# Substitutions in a nanobody against a HicB-like antitoxin

The target was a bacterial protein containing a HicB-like antitoxin domain. Its modelled binding site spanned strands, helices and loops, mixing charged and hydrophobic side chains.

Target sequence: MATKSYTAIVEREGSGYVALCPELDVASQGDTVESATANLKEAVELFLECADPAEVERRLHTEVFVTRFEAANG

Starting nanobody sequence: EVQLVESGGRLVRTGGSLRLSCAASGDTFSILAVGWFRQAPGKEREVVAEISLLLGRIWHADFVKGRFTISRDNAKNTVYLQMNSLKPEDTAVYYCAARAINSIDPLYDHWGQGTQVTVSS

Predicted complex (target, then binder):
Amino acid sequence: MATKSYTAIVEREGSGYVALCPELDVASQGDTVESATANLKEAVELFLECADPAEVERRLHTEVFVTRFEAANG
Amino acid sequence: EVQLVESGGRLVRTGGSLRLSCAASGDTFSILAVGWFRQAPGKEREVVAEISLLLGRIWHADFVKGRFTISRDNAKNTVYLQMNSLKPEDTAVYYCAARAINSIDPLYDHWGQGTQVTVSS
């Protein structure tokens, strides 16, 4: 089975980090960016292994783009 | 711990309307998504609608499209199910459920007690 890339958006939350996979609406946490991302990978893999195909299809967004832009600060 | 409490279920006539509420308490920052499910006697529980709280995504099952609308009140940690044009086949116990950010299990892992909706002919 070919591997597929997923997006991790990682944000500080208190003393730790939350990592979100927007393609599947899955999130995990960890004490570091690295551990939050690793935990997210495990959760995504478990979701893809165990979830009913209908739930995967319902949650899946195959095109997710993350970009930056500049805006004036008020 | 997250706790969910449904309210608003009651007896209504065919064609009527009803709004269900799902109030979340406890560690509500951990909630990633909330779904409404229903279970009629002798049938399997089925998903009715879902709202993603971080991504703002909304989904409705085909059997309720145009009739039911899921929404949230950001200020009150409350998710609603507006049910219009009710039919006898909508009679069921309605549950709200949540999945959490910190769960390794990516499925719904917090459930309310359920609220009975009965639609009379």

Residues are numbered sequentially along each chain, not by an antibody scheme. All structures and binding effects came from computation, not laboratory measurement. Each mutant was built on the running best, initially the starting nanobody, and compared with it.

## Arg99 to Ser

Binder Arg99, in CDR3, formed a salt bridge with target Asp25 and lay against target Arg59. Introducing serine produced a large loss in predicted binding. No reliable complex emerged, plausibly because serine could not replace the charge pairing.

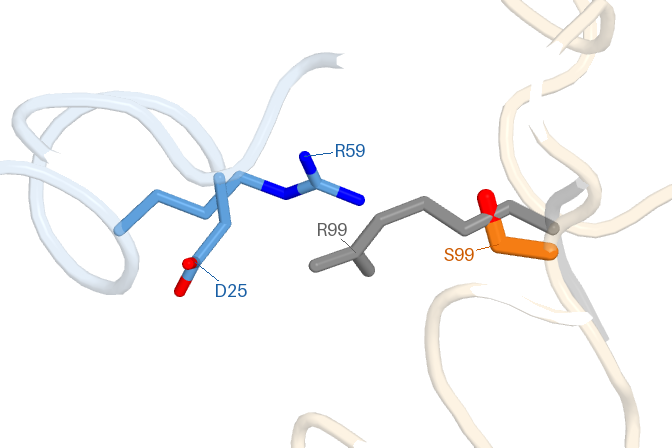
Arg99 to Ser near target Asp25 and Arg59, with the old side chain gray, the new orange and target residues blue. Dashes in these pictures mark polar contacts in a single prediction; a bond that most other predictions lack is treated as absent in the text.

## Leu55 to Arg and Ile104 to Met

In CDR2, Leu55 rested against target Leu20, Pro22 and Asp25, while CDR3's Ile104 grazed target Ala43 and Leu46. The computed verdict on this pair was much worse binding. The binder's placement became uncertain. Arginine may have suited the largely nonpolar patch poorly, but neither substitution was tested alone.

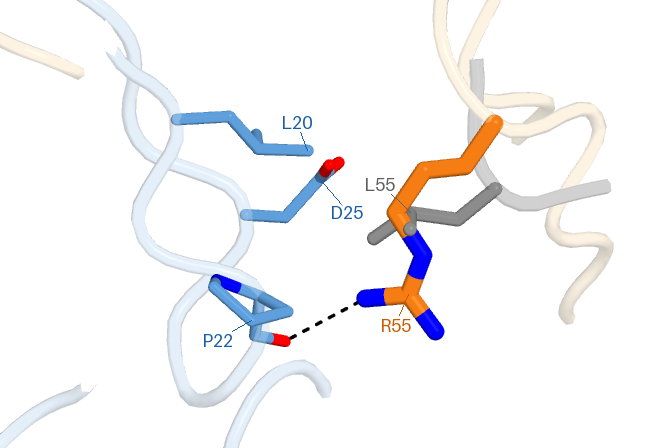
Leu55 to Arg, with target Leu20, Pro22 and Asp25.

## Arg99 to Glu and Ile101 to Ser

In CDR3, Arg99 paired with target Asp25, and Ile101 covered target strand residues Val18, Ala27 and Ser28. The predicted effect of replacing both was strongly unfavorable. No dependable arrangement was found; charge repulsion and lost hydrophobic packing could each have contributed.

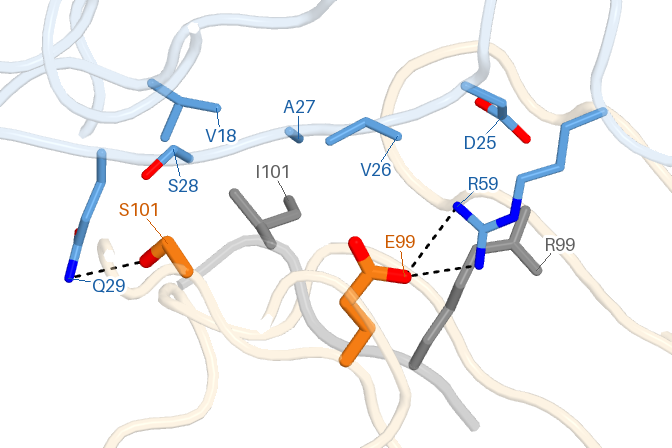
Arg99 to Glu and Ile101 to Ser, with target Val18, Asp25, Ala27 and Ser28.

## Glu50 to Leu

Glu50 in CDR2 made a salt bridge with Arg58 on a target helix. With leucine there, the modelled interaction was heavily disfavored. The complex was poorly defined, suggesting that this charge pair helped anchor it.

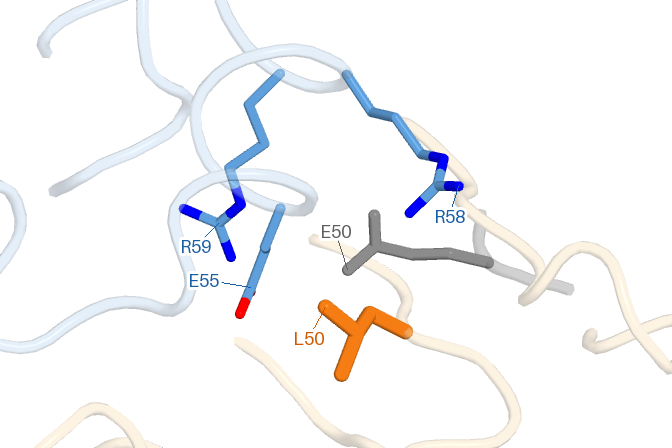
Glu50 to Leu, with target Glu55, Arg58 and Arg59.

## Leu54 to Arg and Ile104 to Phe

CDR2's Leu54 had no consistent partner, and binder Ile104 brushed target Ala43 and Leu46. Together, the substitutions produced a large gain in predicted binding, and this mutant became the running best.

Arg54 formed a salt bridge with target Glu13, Phe104 only skimmed target Leu46, and binder Leu107 gained contact with target Ala51. The added charge pair seemed a plausible contributor, although this mutant could not separate the two substitutions.

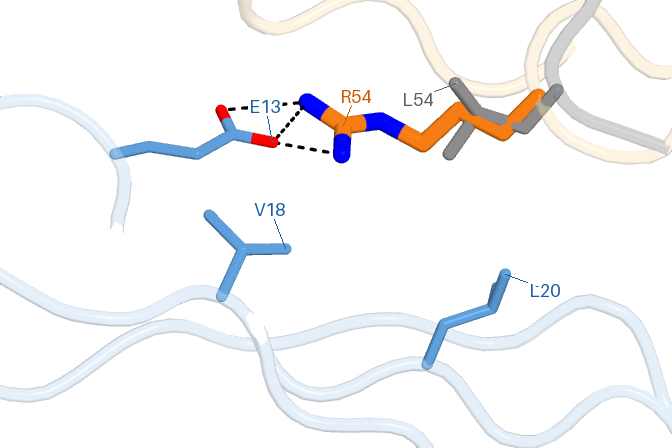
Leu54 to Arg, with target Glu13, Vale18 and Leu20.

## Arg57 to Ser and Arg99 to Lys

Arg57 in CDR2 hydrogen-bonded to the target's Pro22 backbone and His61, also leaning on the latter. Binder Arg99 held both the side chain and backbone of target Asp25. Predicted binding worsened sharply with this pair, and no convincing complex remained. Lysine kept the charge but lacked arginine's branched hydrogen-bonding group, though either substitution could have been responsible.

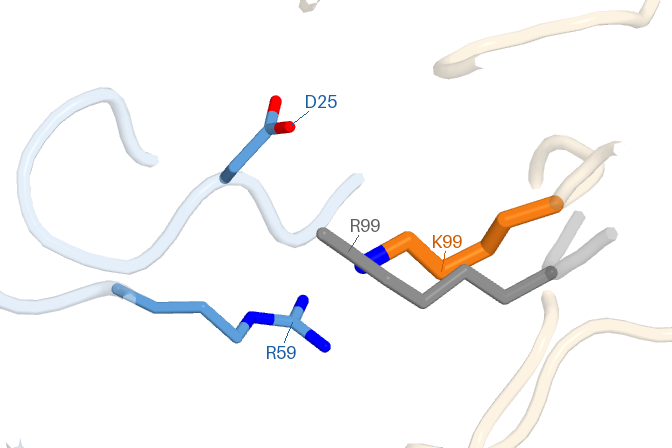
Arg99 to Lys, with target Asp25 and Arg59.

## Arg57 to Leu and Phe104 to Tyr

Binder Arg57 linked target Pro22 and His61, while Phe104 lightly touched target Leu46. The computed effect of these substitutions was unfavorable. Tyr104 kept the light contact, and Leu57 still met His61 but lost the hydrogen bonds, a possible cause of the decline.

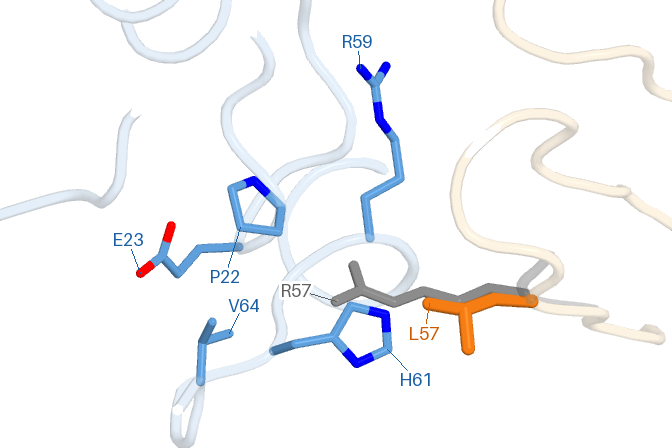
Arg57 to Leu, with target Pro22 and His61.

## Leu32 to Lys and Arg99 to Tyr

Leu32 in CDR1 lay along target Asp25, Val26 and Ala27, and binder Arg99 also engaged Asp25. In this mutant, the predicted interaction was strongly disfavored. The binder could not be placed reliably, perhaps reflecting a buried lysine charge, the missing salt bridge, or both.

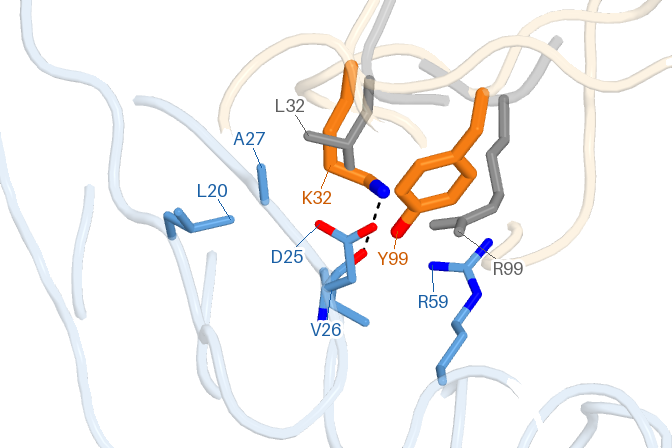
Leu32 to Lys and Arg99 to Tyr, with target Asp25, Val26, Ala27 and Arg59.

## Pro106 to Met

CDR3's Pro106 sat against target helix residues Leu46 and Phe47, its backbone hydrogen-bonded to target Arg59. Methionine produced essentially no change in predicted binding and was not kept. It preserved that bond and contacted target Val26, Ala43 and Phe47, but binder Asn102 lost a backbone hydrogen bond to target Ala27, possibly offsetting the new packing.

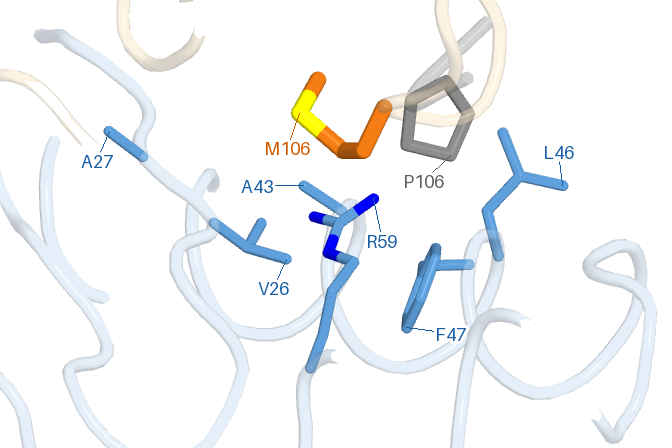
Pro106 to Met, with target Val26, Ala43, Leu46, Phe47 and Arg59.

## Ala100 to Leu

Ala100 in CDR3 made no persistent target contact. The computed verdict on leucine was improved binding, making this the running best. Leu100 only grazed target Ala27, so the contacts did not explain the gain.

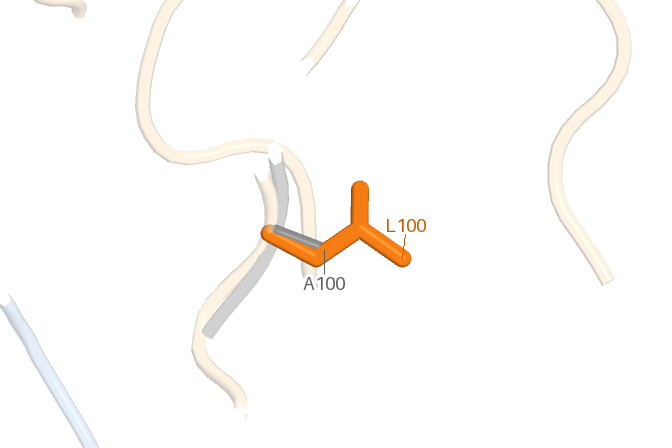
Ala100 to Leu, with no target residue close enough to draw.

## Ile101 to Val

Binder Ile101 covered target Val18, Ala27 and Ser28. The predicted effect of valine was about neutral, and isoleucine stayed. Valine reached the same residues, suggesting that a smaller branched hydrophobic side chain sufficed.

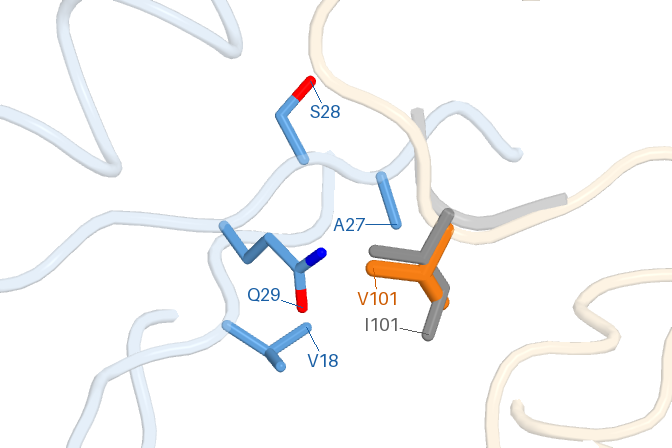
Ile101 to Val, with target Val18, Ala27 and Ser28.

## Arg54 to Phe and Pro106 to Gly

Binder Arg54 paired with target Glu13, and Pro106 contacted target Leu46, Phe47 and Arg59. With both replaced, predicted binding was largely unaffected, and the running best stood.

Phe54 traded the salt bridge for packing against target Leu20, while Gly106 kept only the backbone bond to Arg59. Binder Asp105 reached Leu46, and Ile101 exchanged target Ser28 for Gln29. Gains and losses may have cancelled.

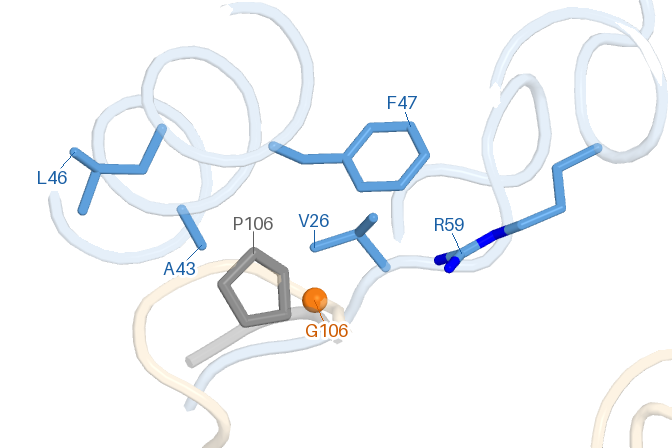
Pro106 to Gly, with target Leu46, Phe47 and Arg59.

## Arg57 to Asn

Binder Arg57 bonded to the target's Pro22 backbone and His61. Introduced into the running best, asparagine produced a loss in predicted binding. It retained only the His61 hydrogen bond, probably being too short to span both partners.

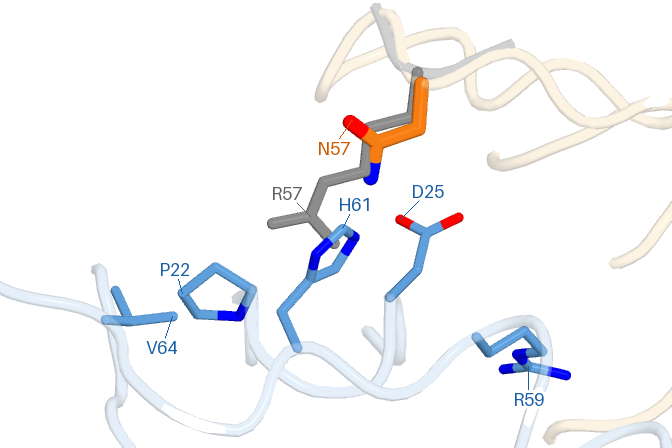
Arg57 to Asn, with target Pro22 and His61.

## Arg57 to Thr

Threonine next replaced the same arginine between target Pro22 and His61. The modelled verdict was worse binding. Thr57 scarcely reached His61, and binder Leu55 lost contact with target Leu20. As with the other replacements here, arginine's combination of length and hydrogen bonding appeared hard to match.

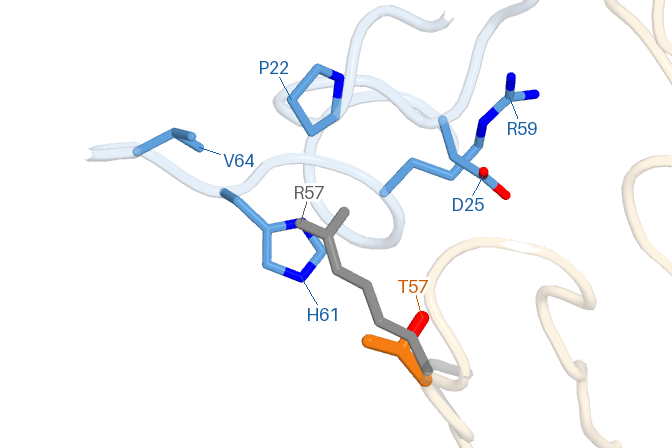
Arg57 to Thr, with target Pro22 and His61.

## Arg54 to Phe

Binder Arg54, the partner of target Glu13, was now replaced alone. The predicted effect was strongly unfavorable. Phe54 found no stable contact, supporting a role for the salt bridge and suggesting that Gly106 had compensated in the earlier pair.

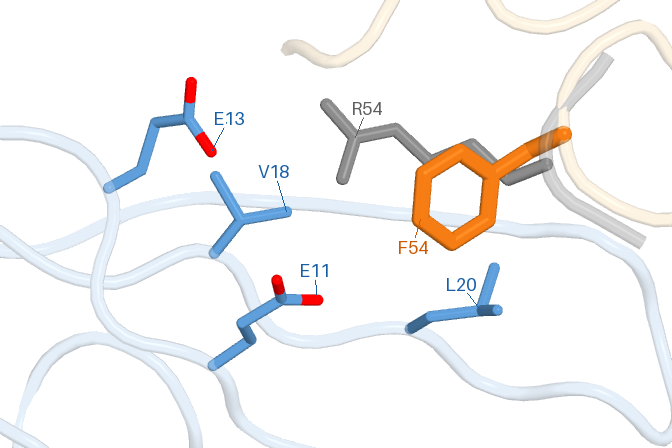
Arg54 to Phe, with target Glu13, Val18 and Leu20.

## Ser52 to Asp

Ser52 in CDR2 hydrogen-bonded to target Asp25. With aspartate, the computed interaction was heavily disfavored. Two negative charges now sat together, and binder Leu32 and Leu55 lost their packing against Asp25, consistent with repulsion disturbing the patch.

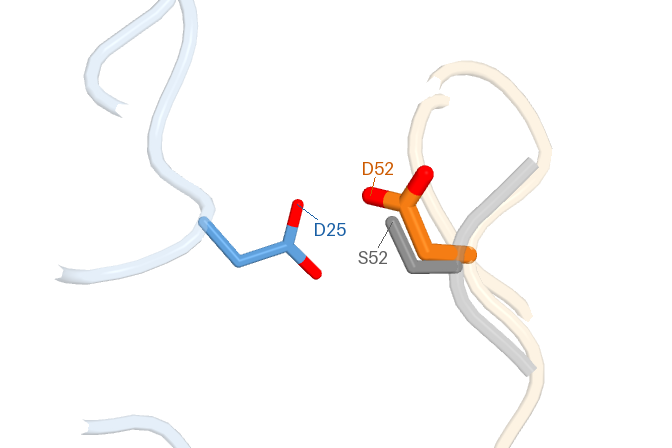
Ser52 to Asp, with target Asp25.

## Pro106 to Gly

Binder Pro106 rested on target Leu46 and Phe47 and bonded to target Arg59. Introduced alone, glycine produced a gain in predicted binding and joined the running best.

The backbone bond survived. Binder Asn102 and Asp105 gained packing against target Gln29 and Leu46, respectively, while binder Ser103 lost contact with target Asn39. Since methionine had brought no gain, glycine's small size or flexibility probably let the loop settle differently.

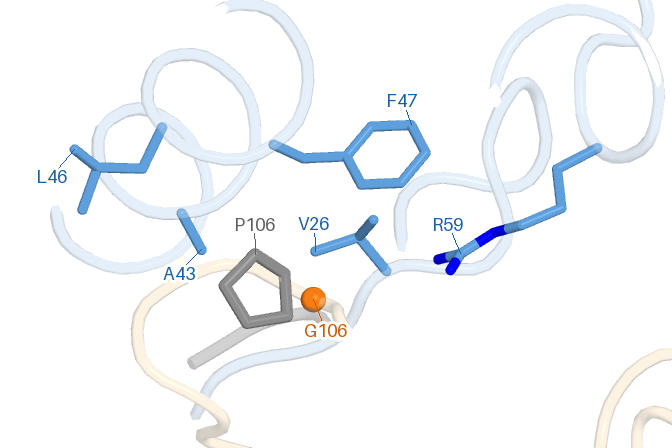
Pro106 to Gly, with target Leu46, Phe47 and Arg59.

## Tyr108 to Phe

Tyr108 in CDR3 brushed target Glu55. Predicted binding held about steady with phenylalanine, which was not retained. Phe108 lightly touched target Glu55 and Arg58, and binder Glu50 came near the like-charged target Asp25. The tyrosine hydroxyl seemed dispensable.

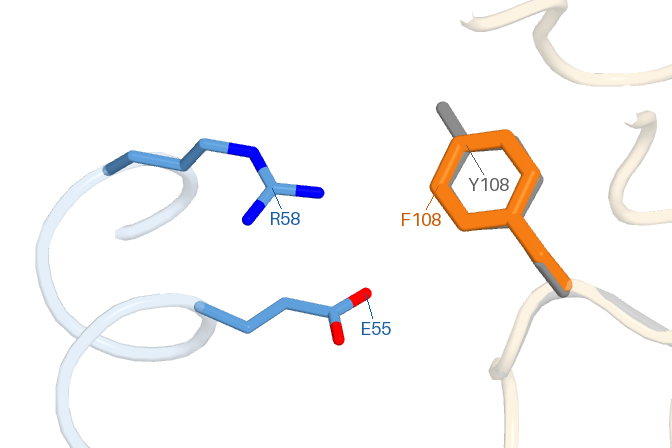
Tyr108 to Phe, with target Glu55 and Arg58.

## The overall best and the target's preferences

The best design carried Leu54 to Arg, Ala100 to Leu, Ile104 to Phe and Pro106 to Gly. It ranked far above the start in predicted binding, with a confidently modelled interface.

Final sequence: EVQLVESGGRLVRTGGSLRLSCAASGDTFSILAVGWFRQAPGKEREVVAEISLRLGRIWHADFVKGRFTISRDNAKNTVYLQMNSLKPEDTAVYYCAARLINSFDGLYDHWGQGTQVTVSS

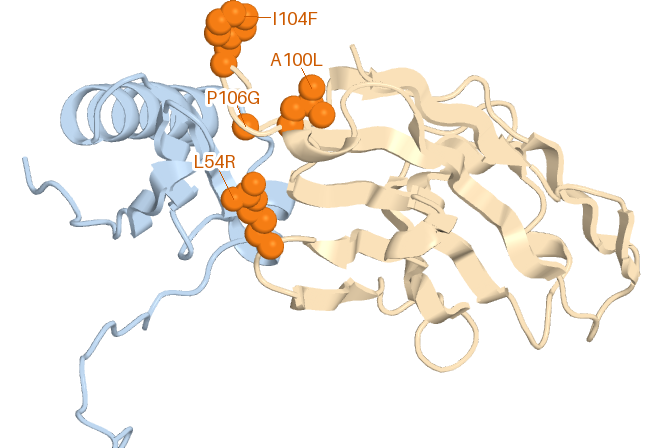
The final complex, with the target pale blue, the binder pale orange and side chains differing from the start as orange spheres.

The predictions favored complementary charges: binder Arg99 against target Asp25, Glu50 against target Arg58, and Arg54 against target Glu13. They also favored a neutral hydrogen-bonding serine at binder position 52 and arginine's long reach at 57.

Hydrophobic binder residues at 32, 55 and 101 covered the target's strands, although their polar replacements were tested only in pairs. In CDR3, the models preferred leucine at 100 and glycine at 106, and accepted valine at 101 and phenylalanine at 108. They argued against breaking the salt bridges, shortening Arg57, or placing a negative charge beside target Asp25.